The target is 3-hydroxyanthranilate 3,4-dioxygenase: MRELKPFNFREWIDQHRHLLKPPVCNKQVFEDTEFIIMVVGGPNRRKDYHYDEGEEFFYQIEGDMVLKIMEDGKPKDIRIREGDIFLLPPRIPHSPQRFADTVGLVIERKRRPSEKDGLLWYCDNCSNLLYEEYFQLENIEKDLPPVFERFYSSKENRTCKKCGTVMEVP

The starting antibody Fv, numbered sequentially along each chain: VH: EVQLLESGGGLVQPGGSLRLSCAASGFDVDANRLSWVRQAPGKGLEWVSAIRGSDDETYYADSVKGRFTISRDNSKNTLYLQMNSLRAEDTAVYYCAKFGLTRHYWGQGTLVTVSS VL: DIQMTQSPSSLSASVGDRVTITCRASQSIGNDLNWYQQKPGKAPKLLIYAASRRQSGVPSRFSGSGSGTDFTLTISSLQPEDFATYYCQQKGSNGRVTFGQGTKVEIK

Predicted starting complex, target first:
């Protein structure tokens, strides 16, 4: 059970900075909560887009990030600068791009039982959809890796049906 | 680890120009706020300039506005300070610095001397 | 621009003395105030961030206090290695940074 005791957030960030870089890159501030409050670092450049039915709140505490979104079939880059906040509406595919020695705050809500998360990949050349998979997200550490494996292990899935470009395995 | 290394200092005549460089490692210069701070001999620290995000968000102290230009080269992960119309009062050790929330980083500094 | 007025500009003290340095901002800056130590020939070293939080590795004899416009750095028992110049610093959200003029601490 959580202690009912406030703590200094800047000091907490400093104590956890070793987790805010590869291979981990993030740390939840509180576990098993209705608000999912994460501190996120980098570098982490991702090709996958994430989809969820809730809003996502972004605040850049140190340094910038770029949030790639897919809007009407076209990629857009949203730069969230140090000190900026941004609220992403529901159901917009998004792919965070994070840089070395940066610190962000992300707040999401716990998923309802009827809701599904998605992972999507788009062609680097023409933005055609390569693969999408929806699942009930209960545990990020357990639920995401199998989806990554199914996509990246299949050259067929990584091959764009429109232009033939093959996405490389990271 | 975050490291900053200044170079390009030297002796220059009044009215001359000089470009300082700050090579960065352990972070990306285009994703972080970076500053130039100077210290004249025997004097205190004076903030000179800062850049955040893209080059179109730059800030200058009144004492250097119009004469100095801060910039980045992302391919070299390097911060620059172009100093034009130099004056004797610009003589100082110039530091580049990264001022984070809980961690601050400084280079060792590079000396600029403006003298006839 | 926010101006930072630091006092005193210099002081002399003996080993073991309690030393107090003040910094006043021209307008409220909340707790966004940092304290630096600088020894001759060296780059400044961050001691205190967020007005009162010691940086890792900083001895417990250094403490900071204050909020709004009035801030204090205290050295509870001055040591020989504390001979240095101390600066307060404010970092604005607009990218501007302001330093106090410095306080030189000399050991008697």
């Amino acid at each position: 059970m959580r202690e009912l005791k406030p703590f200094n957030f800047r000091e907490w960030i400093d104590q956890h900075r070793h987790l805010l870089k590869p291979p981990v890159c993030n740390k939840q501030v509180f576990e098993d909560t209705e608000f999912i409050i994460m501190v996120v670092g980098g570098p982490n450049r991702r090709k996958d887009y994430h989809y969820d039915e809730g809003e996502e709140f972004f605040y850049q505490i140190e340094g910038d990030m770029v949030l790639k979104i897919m809007e009407d079939g076209k990629p857009k880059d949203i730069r969230i600068r140090e000190g900026d906040i941004f609220l992403l509406p529901p159901r917009i595919p998004h792919s965070p791009q994070r840089f070395a020695d940066t610190v962000g705050l992300v707040i999401e809500r716990k998923r309802r039982p009827s809701e599904k998360d998605g992972l999507l990949w788009y062609c680097d050349n023409c933005s055609n959809l390569l693969y999408e998979e929806y699942f009930q997200l209960e545990n990020i550490e357990k639920d995401l890796p199998p989806v990554f494996e199914r996509f990246y292990s299949s050259k067929e899935n990584r091959t764009c049906k429109k232009c033939g470009t093959v996405m490389e395995v990271p | 680890e975050v490291q900053l290394l200044e170079s390009g200092g030297g002796l220059v005549q009044p009215g001359g120009s000089l470009r300082l460089s700050c090579a960065a490692s352990g972070f990306d210069v285009d994703a972080n706020r970076l500053s130039w701070v100077r210290q004249a001999p025997g004097k205190g620290l004076e903030w000179v300039s800062a850049i955040r995000g893209s080059d179109d968000e730059t800030y200058y102290a009144d004492s250097v506005k119009g004469r100095f230009t801060i910039s980045r080269d992302n391919s070299k992960n390097t911060l620059y300070l172009q100093m034009n119309s130099l004056r004797a009062e610009d003589t100082a050790v110039y530091y580049c610095a990264k001022f984070g929330l809980t961690r601050h980083y400084w280079g060792q500094g590079t000396l600029v001397t403006v003298s006839s | 621009d926010i101006q930072m007025t630091q006092s005193p500009s210099s002081l002399s003290a003996s080993v073991g003395d309690r030393v107090t340095i003040t910094c006043r901002a021209s307008q409220s800056i909340g707790n966004d105030l940092n304290w630096y130590q600088q020894k001759p020939g060296k780059a400044p070293k961050l001691l205190i961030y967020a007005a009162s939080r010691r940086q890792s590795g900083v001895p417990s004899r250094f403490s900071g206090s204050g909020s709004g416009t009035d801030f204090t750095l205290t050295i509870s028992s001055l040591q020989p290695e504390d001979f240095a110049t101390y600066y307060c610093q404010q970092k604005g959200s607009n990218g501007r940074v302001t330093f106090g003029q410095g306080t030189k601490v000399e050991i008697k």

Every structure and every effect on binding described here is a computational prediction, not a measurement.

In the starting design, heavy Thr102 rests against target Arg10 and Asp14 and hydrogen-bonds to Asp14 and Arg17. Which direction does affinity move with heavy T102K?

Prediction: Downward. No reliable pose emerges. A long, positive side chain probably sits poorly between two target arginines.

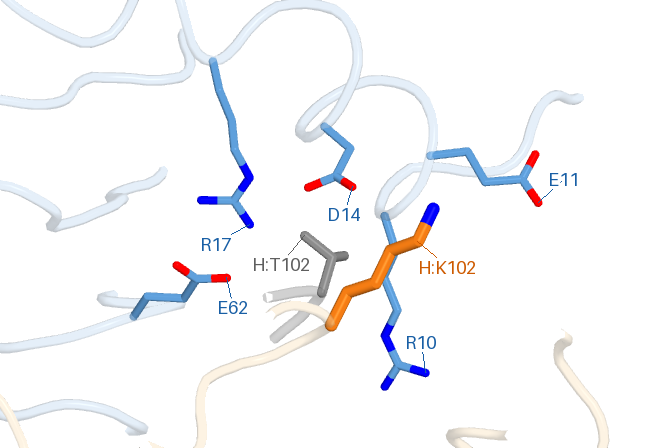
Heavy T102K near target Arg10, Asp14 and Arg17, with the old side chain gray, the new one orange and target residues blue. These views use one predicted model apiece and draw its polar contacts as dashes; the text follows the consensus of the predictions, so the two can differ.

Heavy Ser54 only grazes target Arg81. What does heavy S54T do to affinity?

Prediction: Lowers it. Threonine hydrogen-bonds to target Asp64 and meets Phe99, while heavy Val2 loses touch with target Asp101. These contacts do not readily explain the decline.

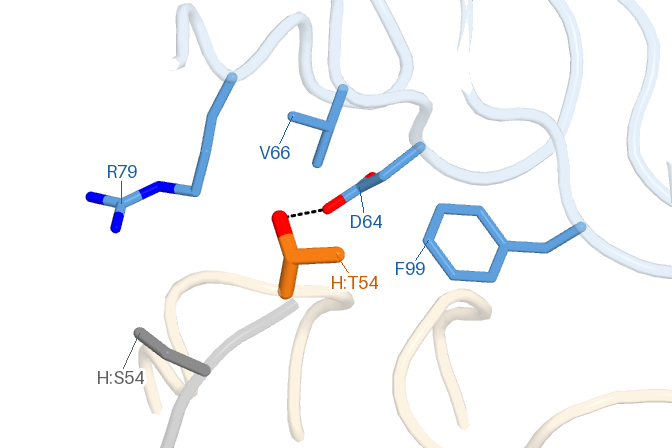
Heavy S54T near target Asp64 and Phe99, with the old binder laid onto the new pose.

Heavy Asp28 lies against target Phe99. Does binding survive heavy D28F intact?

Prediction: No, it weakens sharply. The complex cannot be placed with confidence. Pairing two aromatic rings sounds attractive, but this spot may lack room for one more, or may need the acid.

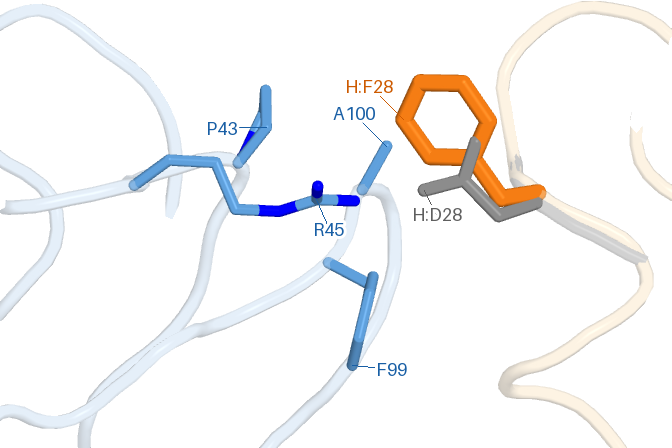
Heavy D28F near target Phe99 and Ala100, with the variant laid onto the earlier design's pose.

Heavy Ala31 touches target Phe99 and shares a backbone-to-backbone hydrogen bond with Asp64. True or false: heavy A31G would favor binding.

Prediction: True. Glycine keeps that bond and gives up the Phe99 contact, while heavy Phe27 reaches target Asp101 and heavy Asp28 bonds to the backbone of target Ala100. Removing the methyl group may let the loop settle closer. This becomes the running best.

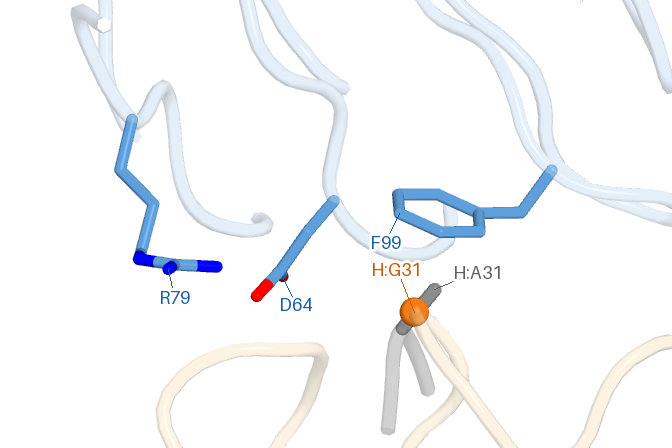
Heavy A31G near target Asp64 and Phe99.

Heavy Asp28 now contacts target Phe99 and Ala100, heavy Ser54 hydrogen-bonds to target Asp64 and Arg79, and heavy Tyr105 brushes target Asp101. Where does heavy D28K/S54V/Y105Q stand relative to the running best?

Prediction: Far behind, with no trustworthy pose. Reversing the charge at heavy 28 is a suspect, given the phenylalanine result, but the three mutations cannot be separated.

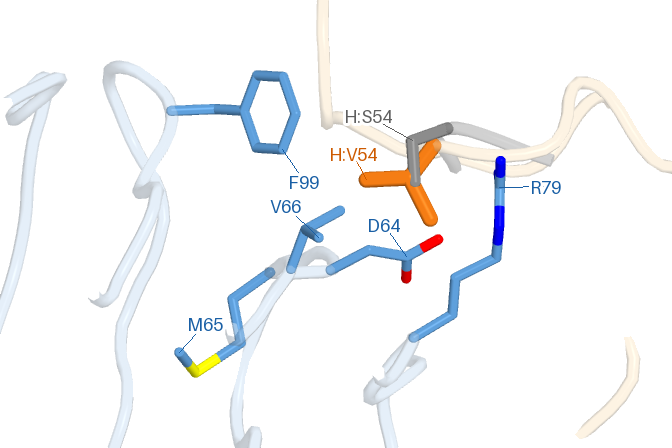
Heavy S54V near target Asp64, Val66 and Arg79.

Light Arg53 touches target Asn8 and forms a salt bridge with Glu11. Which way does affinity move with light R53Y?

Prediction: Nowhere; it stays about the same. Tyrosine lies against both residues and hydrogen-bonds to Asn8, perhaps making up for the lost charge pair. Arginine stays.

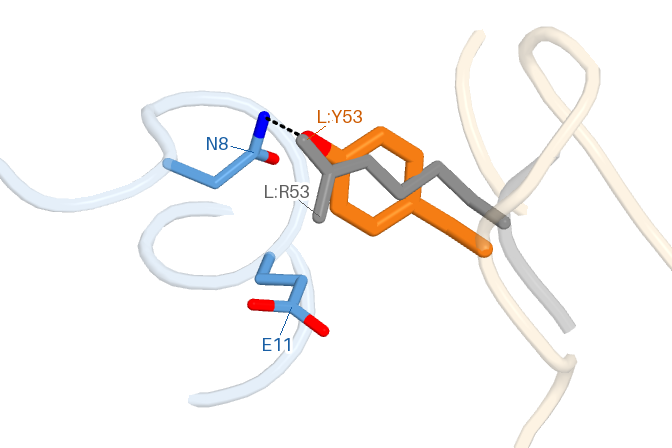
Light R53Y beside target Asn8 and Glu11.

Isoleucine can offer target Asn8 and Glu11 neither the charge nor the side-chain hydrogen bonds of light Arg53. What does light R53I do to affinity?

Prediction: Nothing meaningful, so arginine stays again. Isoleucine merely rests against target Glu11, suggesting that the salt bridge contributes little.

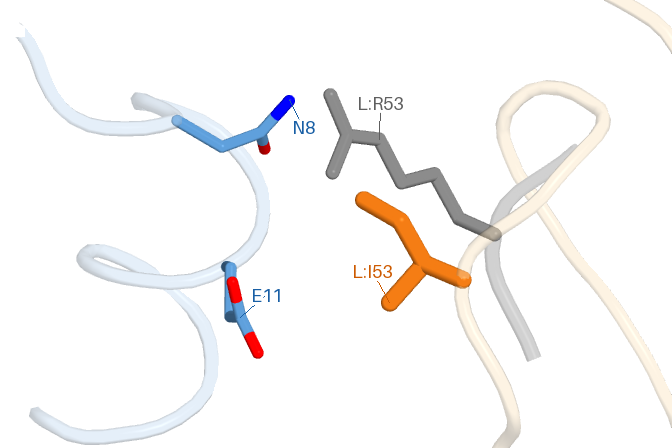
Light R53I beside target Asn8 and Glu11.

Heavy Lys98 forms a salt bridge with target Asp101, while heavy Gly100 and light Asn31 skim target Glu62 and Arg10, respectively. Does binding survive heavy K98H/G100Y/light N31H intact?

Prediction: No, it falls steeply. No dependable pose is found. Mostly uncharged histidine may forfeit the bridge, and tyrosine may crowd the loop, but no single mutation can be blamed.

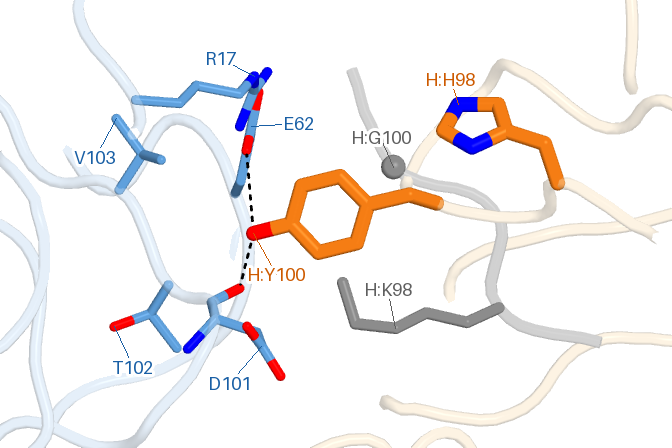
Heavy K98H/G100Y near target Glu62 and Asp101.

Heavy Asp28 touches target Phe99 and Ala100 and hydrogen-bonds to the latter's backbone. True or false: heavy D28N would favor binding.

Prediction: False; it would disfavor binding. Asparagine still touches target Ala100 and gains a backbone bond to Asp101, but the Ala100 bond and Phe99 contact disappear, as does heavy Lys98's bridge to target Asp101. Since the size hardly changes, the carboxylate itself seems to matter.

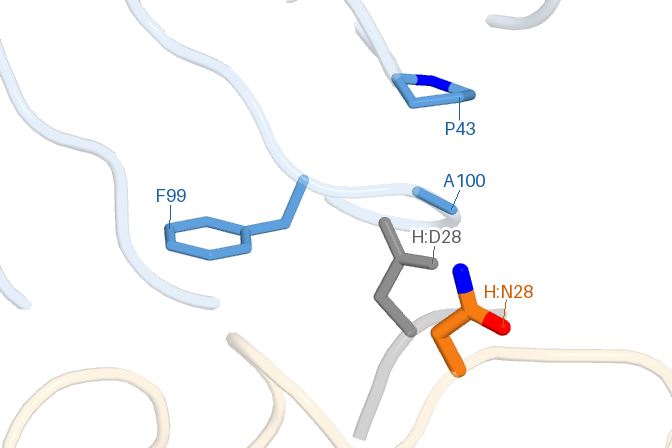
Heavy D28N near target Phe99 and Ala100.

Heavy Ser54 still hydrogen-bonds to target Asp64 and Arg79. Where does heavy S54E stand against the running best?

Prediction: About level, and it is not kept. Glutamate and heavy Asp30 both form salt bridges with target Arg79, but the bond to target Asp64 goes, and heavy Asp55 loses its packing against target Arg79 and Arg81. Gains and losses may cancel.

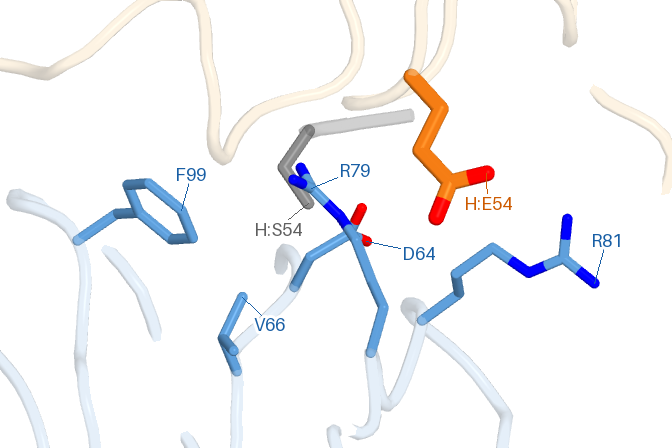
Heavy S54E near target Asp64, Arg79 and Arg81.

Heavy Leu101 nestles against target Arg10, Ile61 and Glu62, with a backbone hydrogen bond to Glu62. Which direction does affinity move with heavy L101V?

Prediction: Downward. Valine keeps the same partners, although heavy Asp55 loses contacts elsewhere. The shorter side chain probably fills the space less completely.

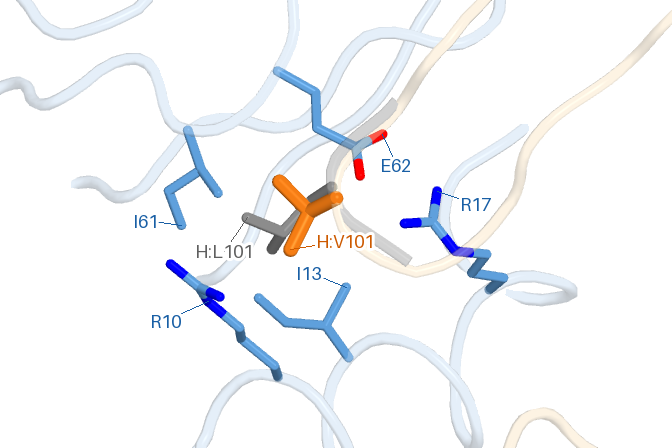
Heavy L101V among target Arg10, Ile13, Ile61 and Glu62.

Heavy Asn32 hydrogen-bonds to the backbone of target Ala100, heavy Ser54 bonds to target Asp64 and Arg79, and light Asp32 pairs with target Arg10. What does heavy N32H/S54L/light D32E do to affinity?

Prediction: Raises it. Histidine keeps the Ala100 bond and adds packing against target Asp101 and Thr102. Leucine retains the backbone bond to target Asp64 and covers Asp64, Val66, Arg79 and Phe99. Glutamate preserves the Arg10 bridge, and heavy Lys98 gains one with target Glu62. Broader packing is a plausible cause, though no mutation is tested alone. All three join the running best.

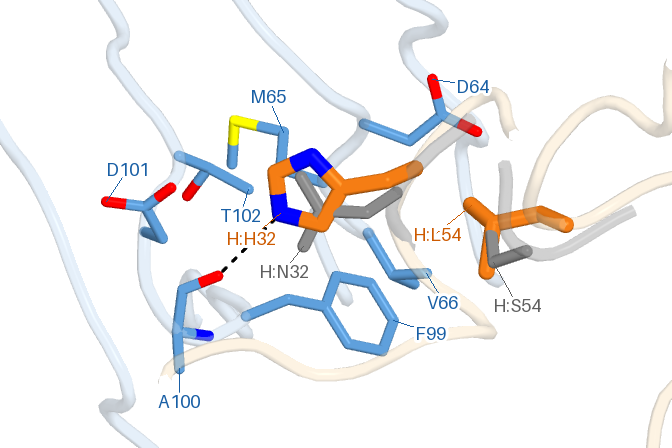
Heavy N32H/S54L near target Asp64, Val66, Phe99, Ala100 and Asp101.

Heavy Asp55 now forms salt bridges with target Arg79 and Arg81. Does binding survive heavy D55G intact?

Prediction: Yes, and it improves. Glycine makes no lasting contact, but heavy Gly53 gains a backbone bond to target Asp64, and heavy Asp30 pairs with target Arg45. A more flexible loop may seat better, outweighing the lost bridges. The gain comes even though heavy Asp28 loses its bond to target Ala100, heavy Lys98 loses its bridge to target Asp101, and heavy Asp56 approaches the like-charged target Asp64. This is the new running best.

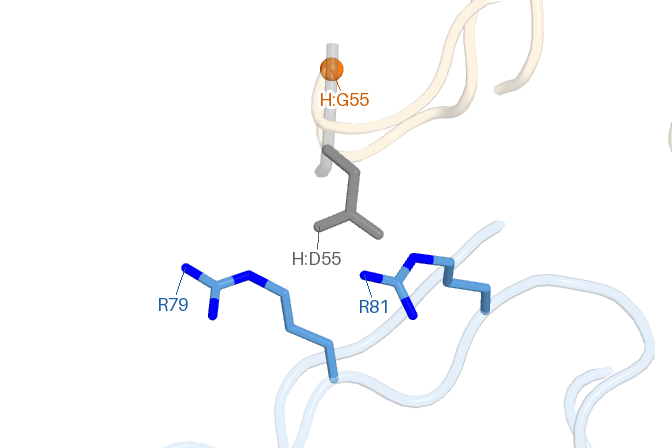
Heavy D55G near target Arg79 and Arg81.

Light Arg53 still lies against target Asn8 and Glu11, bridging to the latter. True or false: light R53T would favor binding.

Prediction: False; binding would be essentially unaffected. Threonine touches only target Glu11, further evidence of a tolerant position. The running best keeps arginine.

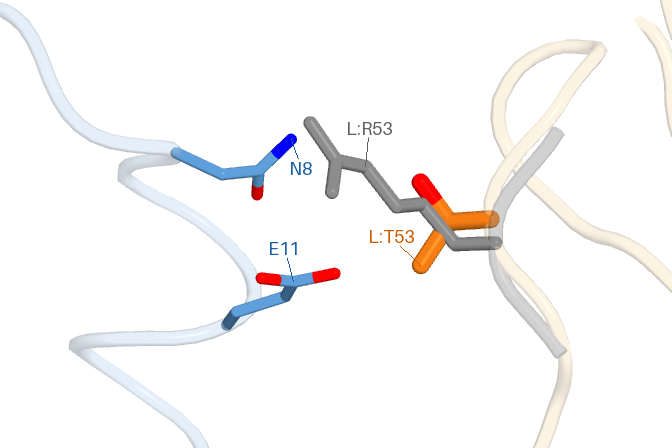
Light R53T beside target Asn8 and Glu11.

Heavy Val29 has no steady contact with the target. Where does heavy V29L stand relative to the running best?

Prediction: About level, and it is not adopted. Leucine makes no steady contact either, which likely explains the indifference, though heavy Glu57 now touches target Arg81.

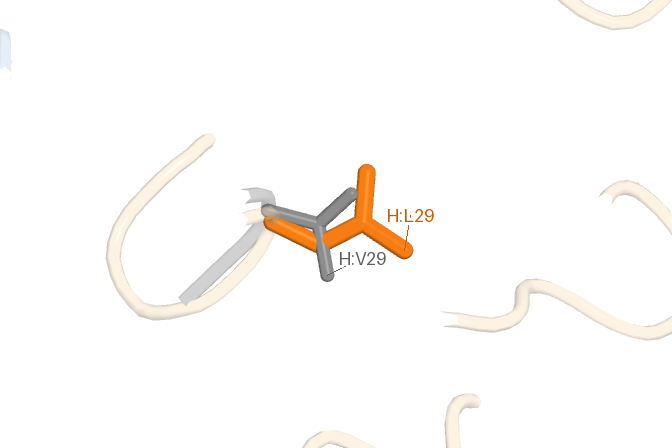
Heavy V29L, with no target residue close enough to be drawn.

The best design overall carries heavy A31G/N32H/S54L/D55G and light D32E. It has a confidently modelled interface and is predicted to bind far better than the start.

Its sequence is: VH: EVQLLESGGGLVQPGGSLRLSCAASGFDVDGHRLSWVRQAPGKGLEWVSAIRGLGDETYYADSVKGRFTISRDNSKNTLYLQMNSLRAEDTAVYYCAKFGLTRHYWGQGTLVTVSS VL: DIQMTQSPSSLSASVGDRVTITCRASQSIGNELNWYQQKPGKAPKLLIYAASRRQSGVPSRFSGSGSGTDFTLTISSLQPEDFATYYCQQKGSNGRVTFGQGTKVEIK

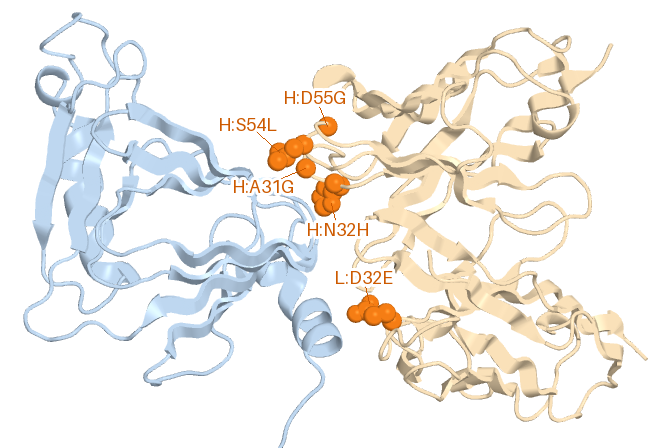
The final complex, with the target pale blue, the binder pale orange and side chains that differ from the start as orange spheres.

So what does this target want? On its helical side, the predictions favor leucine over valine at heavy 101, against target Arg10, Ile13, Ile61 and Glu62, and threonine over lysine at heavy 102, beside target Asp14. Around target Asp64, they favor glycine at heavy 31 and 55, apparently helping the binder's backbone make hydrogen bonds. Leucine at heavy 54, covering target Val66 and Phe99, and histidine at heavy 32, beside target Ala100, belong to the favored set, although their separate contributions are unknown.

Complementary charges complete the modelled interface: acids at light 32, heavy 30 and heavy 56 meet target Arg10, Arg45 and Arg81, respectively. Heavy Lys98 meets target Glu62, heavy Arg103 meets target Asp14, and heavy Arg33 and light Lys91 share target Glu82. Most of these pairs are never tested directly.

The predictions argue against threonine at heavy 54 and against replacing heavy Asp28, even though its final contacts do not explain that sensitivity. Light 53 accepts varied side chains, and heavy 29 takes valine or leucine. Above all, the predictions here seem to favor well-seated loops over extra salt bridges.